Shaping a minibinder against a bacterial HNH nuclease domain-containing protein

The target was a bacterial HNH nuclease domain-containing protein, possibly just one domain of it.

Target sequence: MAVYNTSSDSANTAIRAFLTKVGEYYWGKSFNTGSGNSKKIFEQIKNEVFGSKCAYCGIQSNKLQIEHLIMFNRAQYGLHHPGNVVPACQSCNKRRRDNSSNYLNWEEHLEQICRENDDLNSFFERKKRIQTHMQKGKFRYPELNEAEQHAIRVIANSLYENIKTENDKALKMYQELDSAFVKKITR

The site was helical, running from V3 to Y26 and from A147 to D178 of the target. The binder had 66 residues in three helices.

Starting sequence: SEEQKELLAKLIRKSMRKARKQNRKIAKEYIKAGLPKKLVKDWTEEALDAAERYPLDDGYLAAVLA

Backbone model:
């Protein structure tokens, strides 16, 4: 593990842990897709809601990955919640970007994938399936009010900035105390 | 070396205490505004714990110091 952005990686770890715990709060129980009973929830979504097909391109596969519809990061604050996850193949799990290198939202991403595959006729059906999964049924994503959304953004941003700032200071102090290792710690 | 790992770990723990203090202030404001305590306080602490453990992992420290 070559980690020259240690402070950013630590801060992003905090963001993901926070968004996971908020998602579990609204879900009402644990949602760890990597293990245990929570892994079965993603299998249900994959098999029962999406027919073991990629939510974006429709390819049938047994190697579908977890894709967060509202991105699970410090830019979009998507929660780790069953209503925010769909199965996607490896190619479609790479969120497409606009001309300014900003990530597309999931609907724009879906449309672009359908264009890439010359399959725009499928766009409406796949959009409806994803929307229904997010908005209705037992996996429904929570409808957050303005205060909840604001609090999540402020807390997540505060976690990121405070952790990154303080760990940058620790790394800089370490580097000053041990100049022999500067090239191994920094980029 | 073990001395280098210990020094870096000590500095990280010290800096994380300051980050915790700063984030606790923000959490208090949102709890006063009526948000659930677990959402704004307890899970903020879990996130800070995760961020602190990440750079203190022995494999990570060895990679940084190598």
């Amino acid at each position: 593990m070559a980690v020259y952005n240690t402070s950013s990686d630590s801060a992003n770890t905090a963001i993901r842990a926070f968004l996971t715990k908020v998602g579990e709060y609204y879900w009402g129980k644990s949602f760890n897709t990597g293990s245990g009973n929570s892994k079965k929830i993603f299998e249900q979504i994959k098999n029962e809601v999406f027919g073991s097909k990629c939510a974006y391109c429709g390819i049938q596969s047994n190697k579908l990955q977890i894709e967060h519809l509202i991105m699970f990061n410090r830019a979009q604050y998507g929660l780790h919640h069953p209503g925010n996850v769909v199965p996607a193949c490896q190619s479609c799990n790479k969120r497409r970007r606009d001309n300014s290198s900003n990530y597309l939202n999931w609907e724009e991403h879906l449309e672009q994938i359908c264009r890439e595959n010359d399959d725009l006729n499928s766009f409406f059906e796949r959009k409806k399936r994803i929307q229904t999964h997010m908005q209705k049924g037992k996996f429904r994503y929570p409808e957050l009010n303005e205060a909840e959304q604001h609090a999540i953004r402020v807390i997540a941003n505060s976690l990121y900035e405070n952790i990154k700032t303080e760990n940058d200071k620790a790394l800089k102090m370490y580097q000053e105390l041990d100049s022999a290792f500067v090239k191994k710690i920094t980029r | 070396s073990e001395e280098q790992k210990e020094l870096l770990a000590k500095l990280i723990r010290k800096s994380m205490r300051k980050a915790r203090k700063q984030n606790r202030k923000i959490a208090k404001e949102y709890i006063k505004a009526g948000l659930p305590k677990k959402l704004v306080k307890d899970w903020t602490e879990e996130a800070l714990d995760a961020a602190e453990r990440y750079p203190l992992d022995d494999g990570y420290l060895a990679a940084v110091l190598a």

Helix 1 lay along the later stretch of the site, helix 2 bridged both stretches, and helix 3 reached target T6 and Y174. All structures and outcomes here are model predictions, untested by experiment. Each variant was built on, and compared with, the best design so far, the incumbent.

With S15D/A19P/Y30N/V64A, the binder was predicted to bind worse. Binder S15 had hydrogen-bonded to target N167 beside E166, and A19 had rested on target N162 and I163. The variant had no reliable pose, but aspartate could repel E166, and proline tends to break a helix.

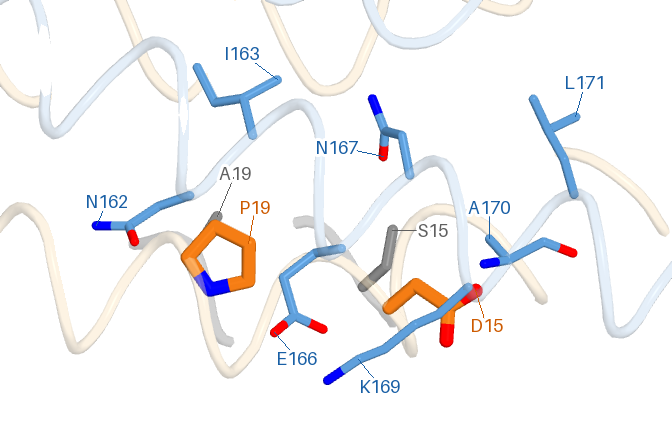
S15D and A19P laid onto the earlier pose near target N162, I163, E166 and N167, with old side chains gray, new ones orange and target residues blue. Only one of the repeated predictions is pictured each time, with dashes for its possible hydrogen bonds; the description keeps to bonds found in a majority of the models.

Between the incumbent and L11P/Y60F, the prediction favored the incumbent. Binder L11 had lain against target A170, M173 and Y174, and Y60 had hydrogen-bonded to target T6. No convincing complex emerged; proline probably disturbed helix 1, while phenylalanine lacks the hydroxyl for such a bond.

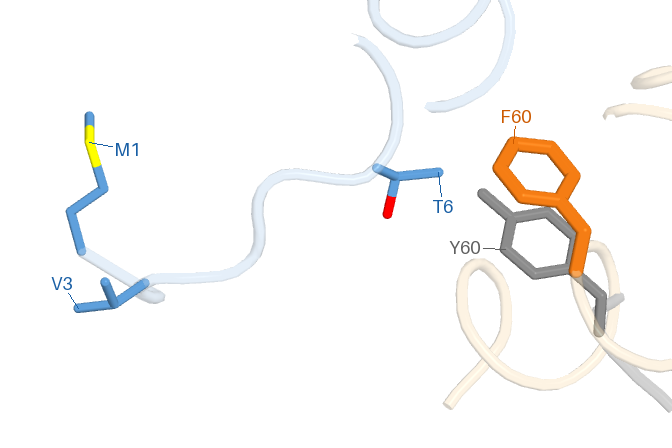
Y60F beside target M1, V3 and T6.

Once L8P/L39I/A51G/Y60L was introduced, modelled binding loosened and the pose became uncertain. Binder L8 had touched target Y174, L39 had met target V22 and Y25, and A51 had sat on target A14 and I163. Proline and glycine may have weakened the helices carrying these contacts.

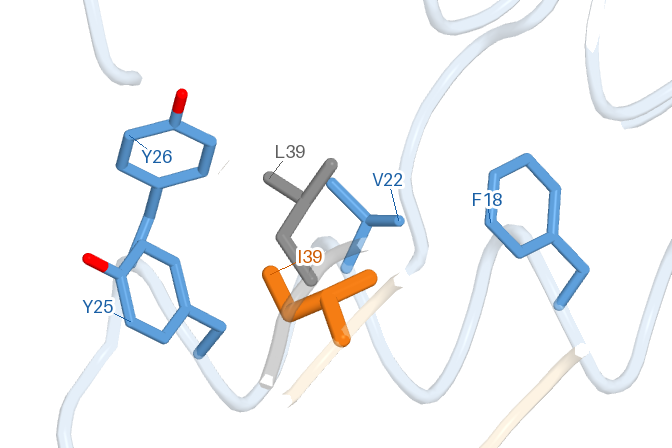
L39I beside target F18, V22, Y25 and Y26.

For L7E/S15H/N23S/A47G, the computed consequence was a loss of binding, with no dependable pose. Binder L7 had covered target Y174 and L177, a poor setting for a charge. Shortening binder N23 and A47 plausibly also withdrew contact from target S158, L159 and N162, and from A14 and F18, respectively.

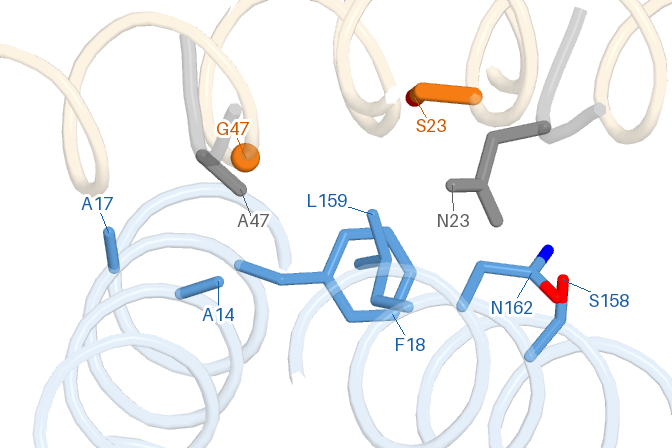
A47G and N23S laid onto the earlier pose near target A14, F18, S158, L159 and N162.

The expected effect of N23M/A66S on affinity was beneficial, and it became the incumbent. Binder N23 had hydrogen-bonded to target S158, N162 and the L159 backbone. Methionine gave up those bonds but packed against the same residues, and binder A47 now reached L159 too. Position 66 stayed clear of the target, so nonpolar packing at 23 was the likelier cause, though it was not tested alone.

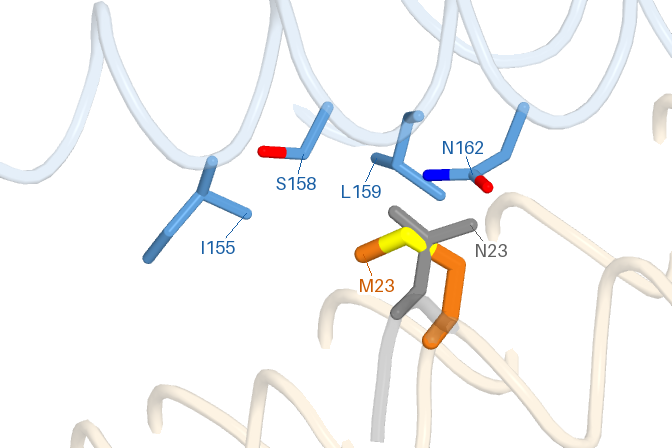
N23M beside target I155, S158, L159 and N162.

With M16T/Y30F/A51R/A63V, binding was predicted to worsen, and the binder could not be placed with confidence. Its M16 and A51 had both touched target I163, and the A51 backbone had hydrogen-bonded to target S10. Arginine may have been too large there, and threonine too short at 16.

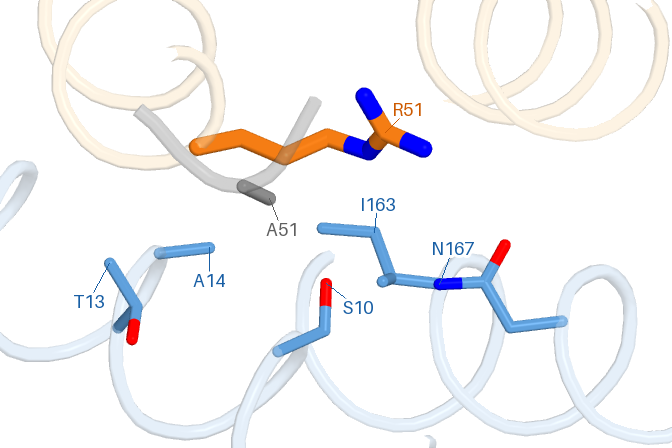
A51R laid onto the earlier pose near target S10, A14 and I163.

Set against E3R/L8D/Y30W/W43Q, the incumbent was by far the better predicted binder. The variant's pose was unresolved. Aspartate replaced the leucine on target Y174, and glutamine replaced a ring spanning target F18, K21, V22 and Y25, so lost hydrophobic contact was a plausible explanation.

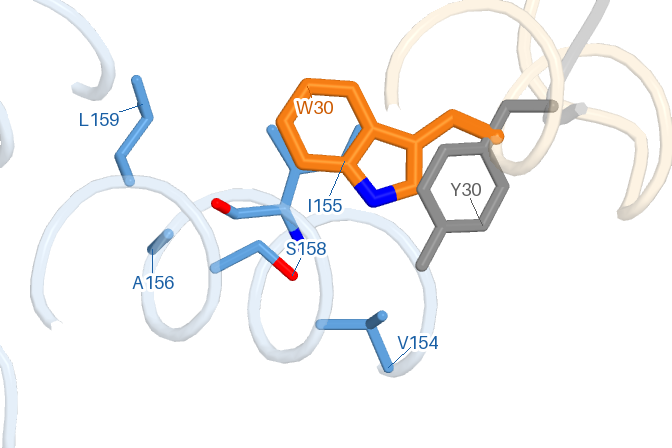
Y30W laid onto the earlier pose near target V154, I155 and S158.

After I12V, the binder was expected to hold the target more loosely. Isoleucine had only grazed target N167 and A170, and valine grazed just A170. The hydrogen bond from binder Y60 to target T6 also disappeared, hinting that this peripheral residue helped position other parts of the binder.

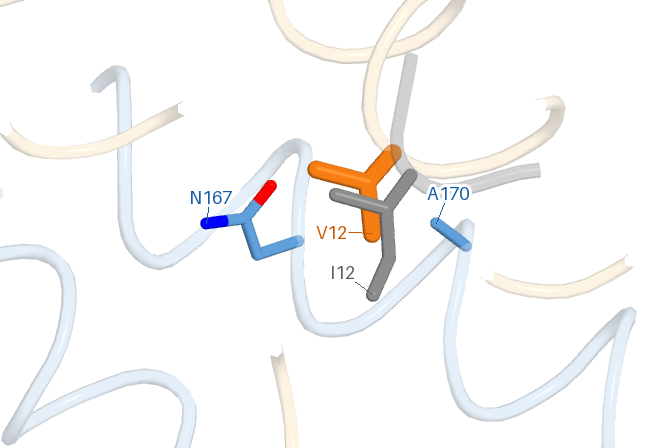
I12V beside target N167 and A170.

L8V/A19L brought a large predicted loss and no trustworthy pose. Valine would have less reach toward target Y174 and suits helices less well than leucine. Binder A19 had sat against target I163 and E166, where leucine may not have fitted.

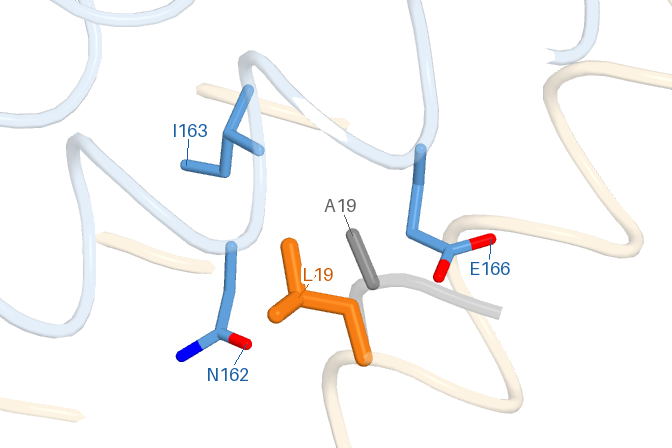
A19L beside target N162, I163 and E166.

The computed effect of Q22M/L39I was detrimental, leaving the pose in doubt. Binder Q22 had leaned on target N162, while L39 had no consistent target contact in this incumbent. Those contacts did little to explain the result.

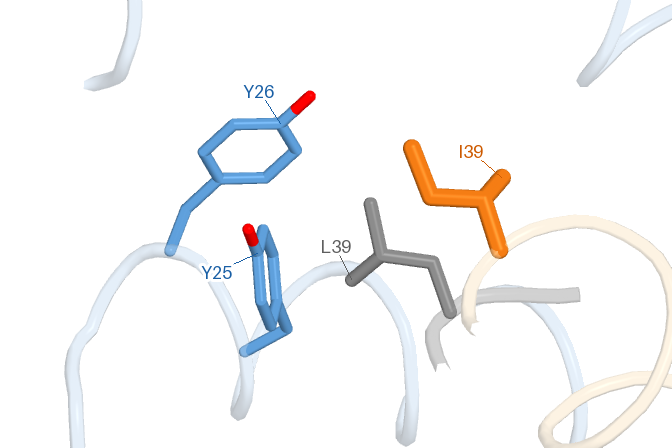
L39I beside target Y25 and Y26.

With L39M/T44K/A51G/P55E, the binder was predicted to bind far worse, without a settled pose. Binder T44 had packed against target L159, an unwelcoming neighbor for lysine. Glycine at 51 also removed the methyl group that had met target A14 and I163.

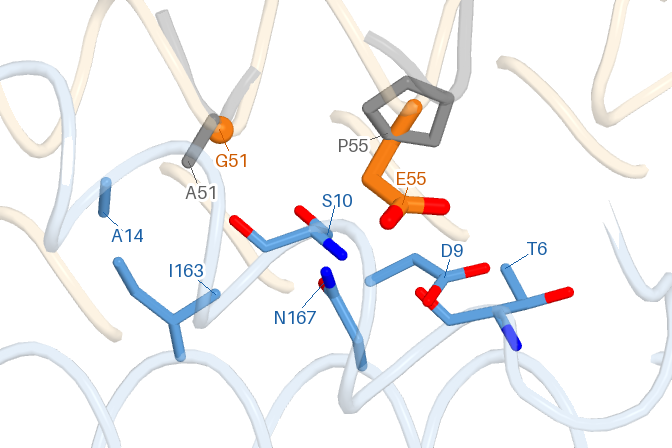
A51G and P55E laid onto the earlier pose near target D9, S10, A14 and I163.

Of the incumbent and S15A, the better predicted binder was the variant, which was carried forward. Serine had touched target E166 and hydrogen-bonded to N167; alanine simply packed against both. The bond was evidently dispensable. A small, helix-favoring side chain seemed to suit this spot, consistent with the earlier variants containing aspartate or histidine here.

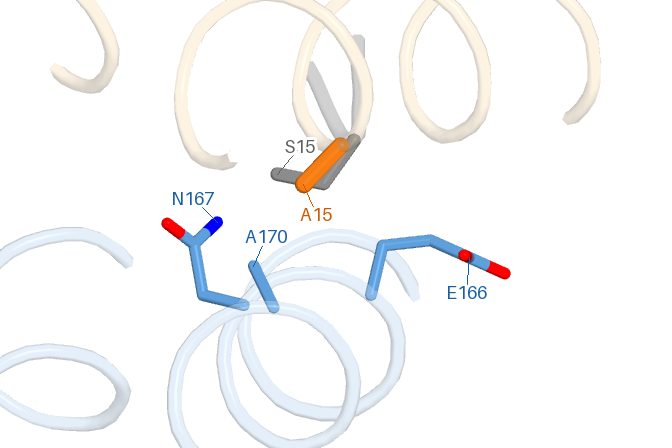
S15A beside target E166, N167 and A170.

Once L11E/E46M/A50L/L65F was made, modelled binding became far weaker and no reliable complex formed. Glutamate replaced the leucine against target M173 and Y174, and methionine could not keep the salt bridge from binder E46 to target K21. Either could have been costly.

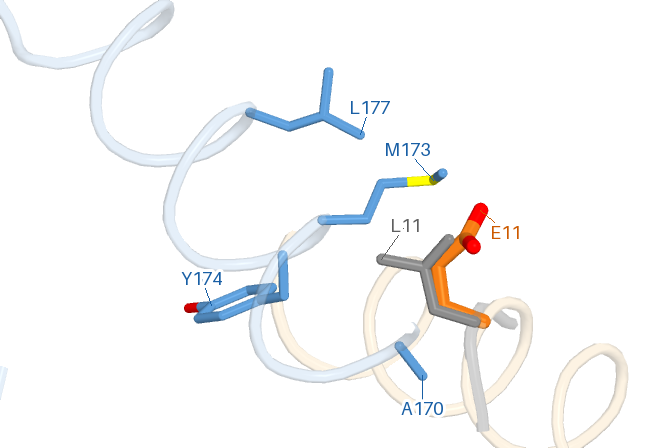
L11E laid onto the earlier pose near target A170, M173, Y174 and L177.

For Q4M/K18R/Y30F/W43H, the prediction was a large gain, and this became the incumbent. Binder M4 packed on target Y174 and D178, where glutamine had hydrogen-bonded to D178, and R18 stayed against target E166. Binder Y30 had touched target V154 and hydrogen-bonded to S158; phenylalanine instead lay across H150, A151, V154 and I155. Binder H43 kept target F18 and K21 but let go of V22 and Y25.

Elsewhere, binder M23, L35 and K38 picked up target I155, E148 and Y25, respectively, while binder A19 lost E166 and L39 lost F18. Broader nonpolar packing may have helped, but no change could be credited alone, and Y30F had already appeared in a losing variant.

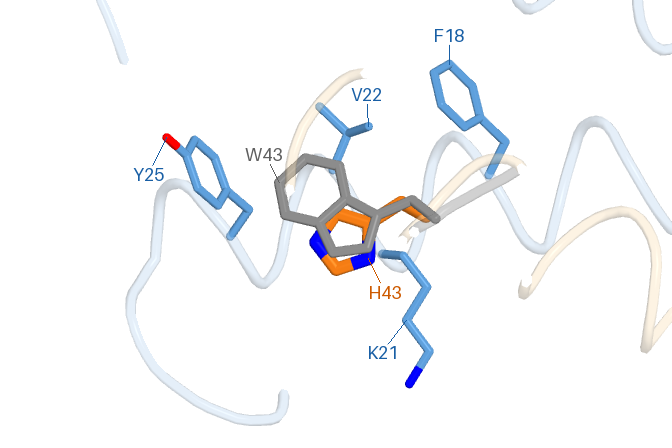
W43H beside target F18, K21, V22 and Y25.

The expected effect of R18V/I26Q/A47G/Y54F was strongly detrimental, with no credible pose. Binder A47 had nestled against target A14, F18 and L159, and Y54 had hydrogen-bonded to target D9. Stripping away that methyl and hydroxyl probably hurt, as may shortening R18 beside target E166.

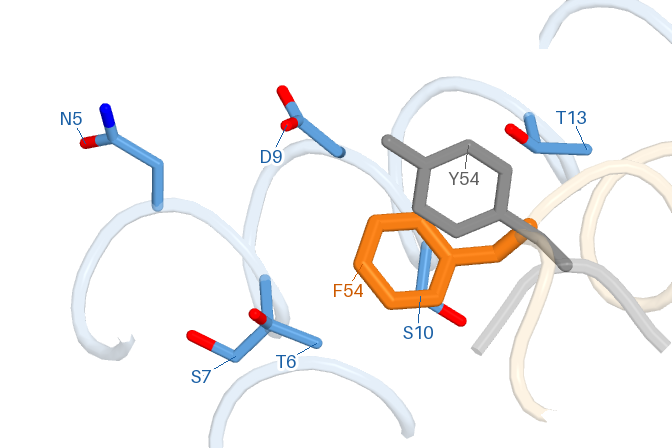
Y54F laid onto the earlier pose near target D9 and S10.

With L7V/L11H/M16I/L35W, predicted binding was far worse and the pose uncertain. Binder L7 and L11 had together covered target A170, M173, Y174 and L177, which shorter or more polar replacements might do poorly. Tryptophan may also have crowded target A147 and E148, where binder L35 had rested.

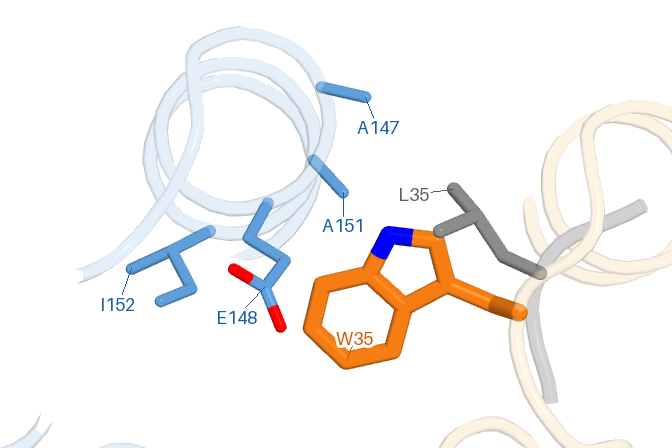
L35W beside target A147, E148 and A151.

Compared with A19V/L39H, the incumbent was predicted to bind far better, although the variant made new contacts. Valine added target E166 to N162 and I163, and histidine kept target V22 and Y25 while hydrogen-bonding to Y26. Binder R18 traded packing on E166 for a salt bridge, and H43 reached target V22. However, binder L11 lost target A170 and A15 lost N167. Valine may have nudged helix 1 away, though the contacts did not fully explain so large a drop.

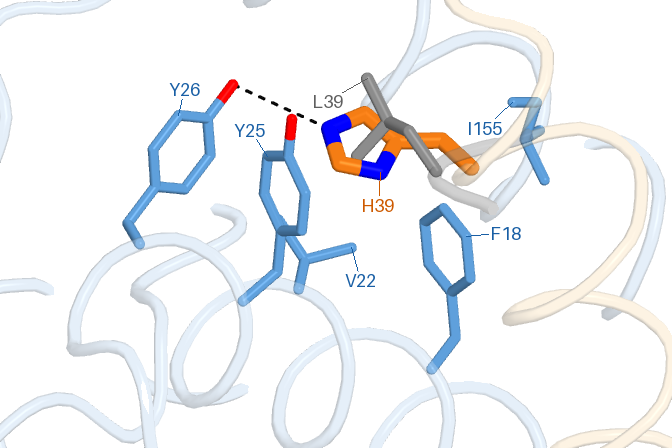
L39H beside target V22, Y25 and Y26.

The best design overall carried Q4M/S15A/K18R/N23M/Y30F/W43H/A66S. It had a confidently modelled interface and was predicted to bind far better than the start.

Final sequence: SEEMKELLAKLIRKAMRRARKQMRKIAKEFIKAGLPKKLVKDHTEEALDAAERYPLDDGYLAAVLS

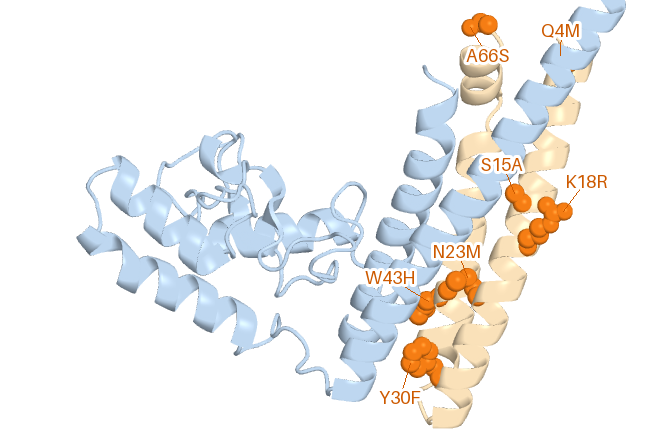
The final complex, with the target pale blue, the binder pale orange and the side chains changed from the start as orange spheres.

The predictions favored mostly nonpolar coverage of this target. Binder M4, L7, L8, L11 and L65 gathered around target Y174, while binder M23 and F30 covered the stretch from target H150 to L159, with M16 and L48 on target I163. Alanine was favored at binder 15 and, on evidence from combined changes, at 19, 47 and 51, where the helices appeared to approach closely. Isoleucine was preferred to valine at 12.

On the other stretch, the favored design kept binder L39 and H43 against target F18 to Y25, E46 paired with target K21, and Y54 and Y60 hydrogen-bonded to target D9 and T6. Hydrogen bonds from binder 4, 15, 23 and 30 appeared expendable. The predictions argued against proline or glycine within the helices, charges on the hydrophobic patches, and extra bulk at the small positions, though most of these were tried only alongside other changes.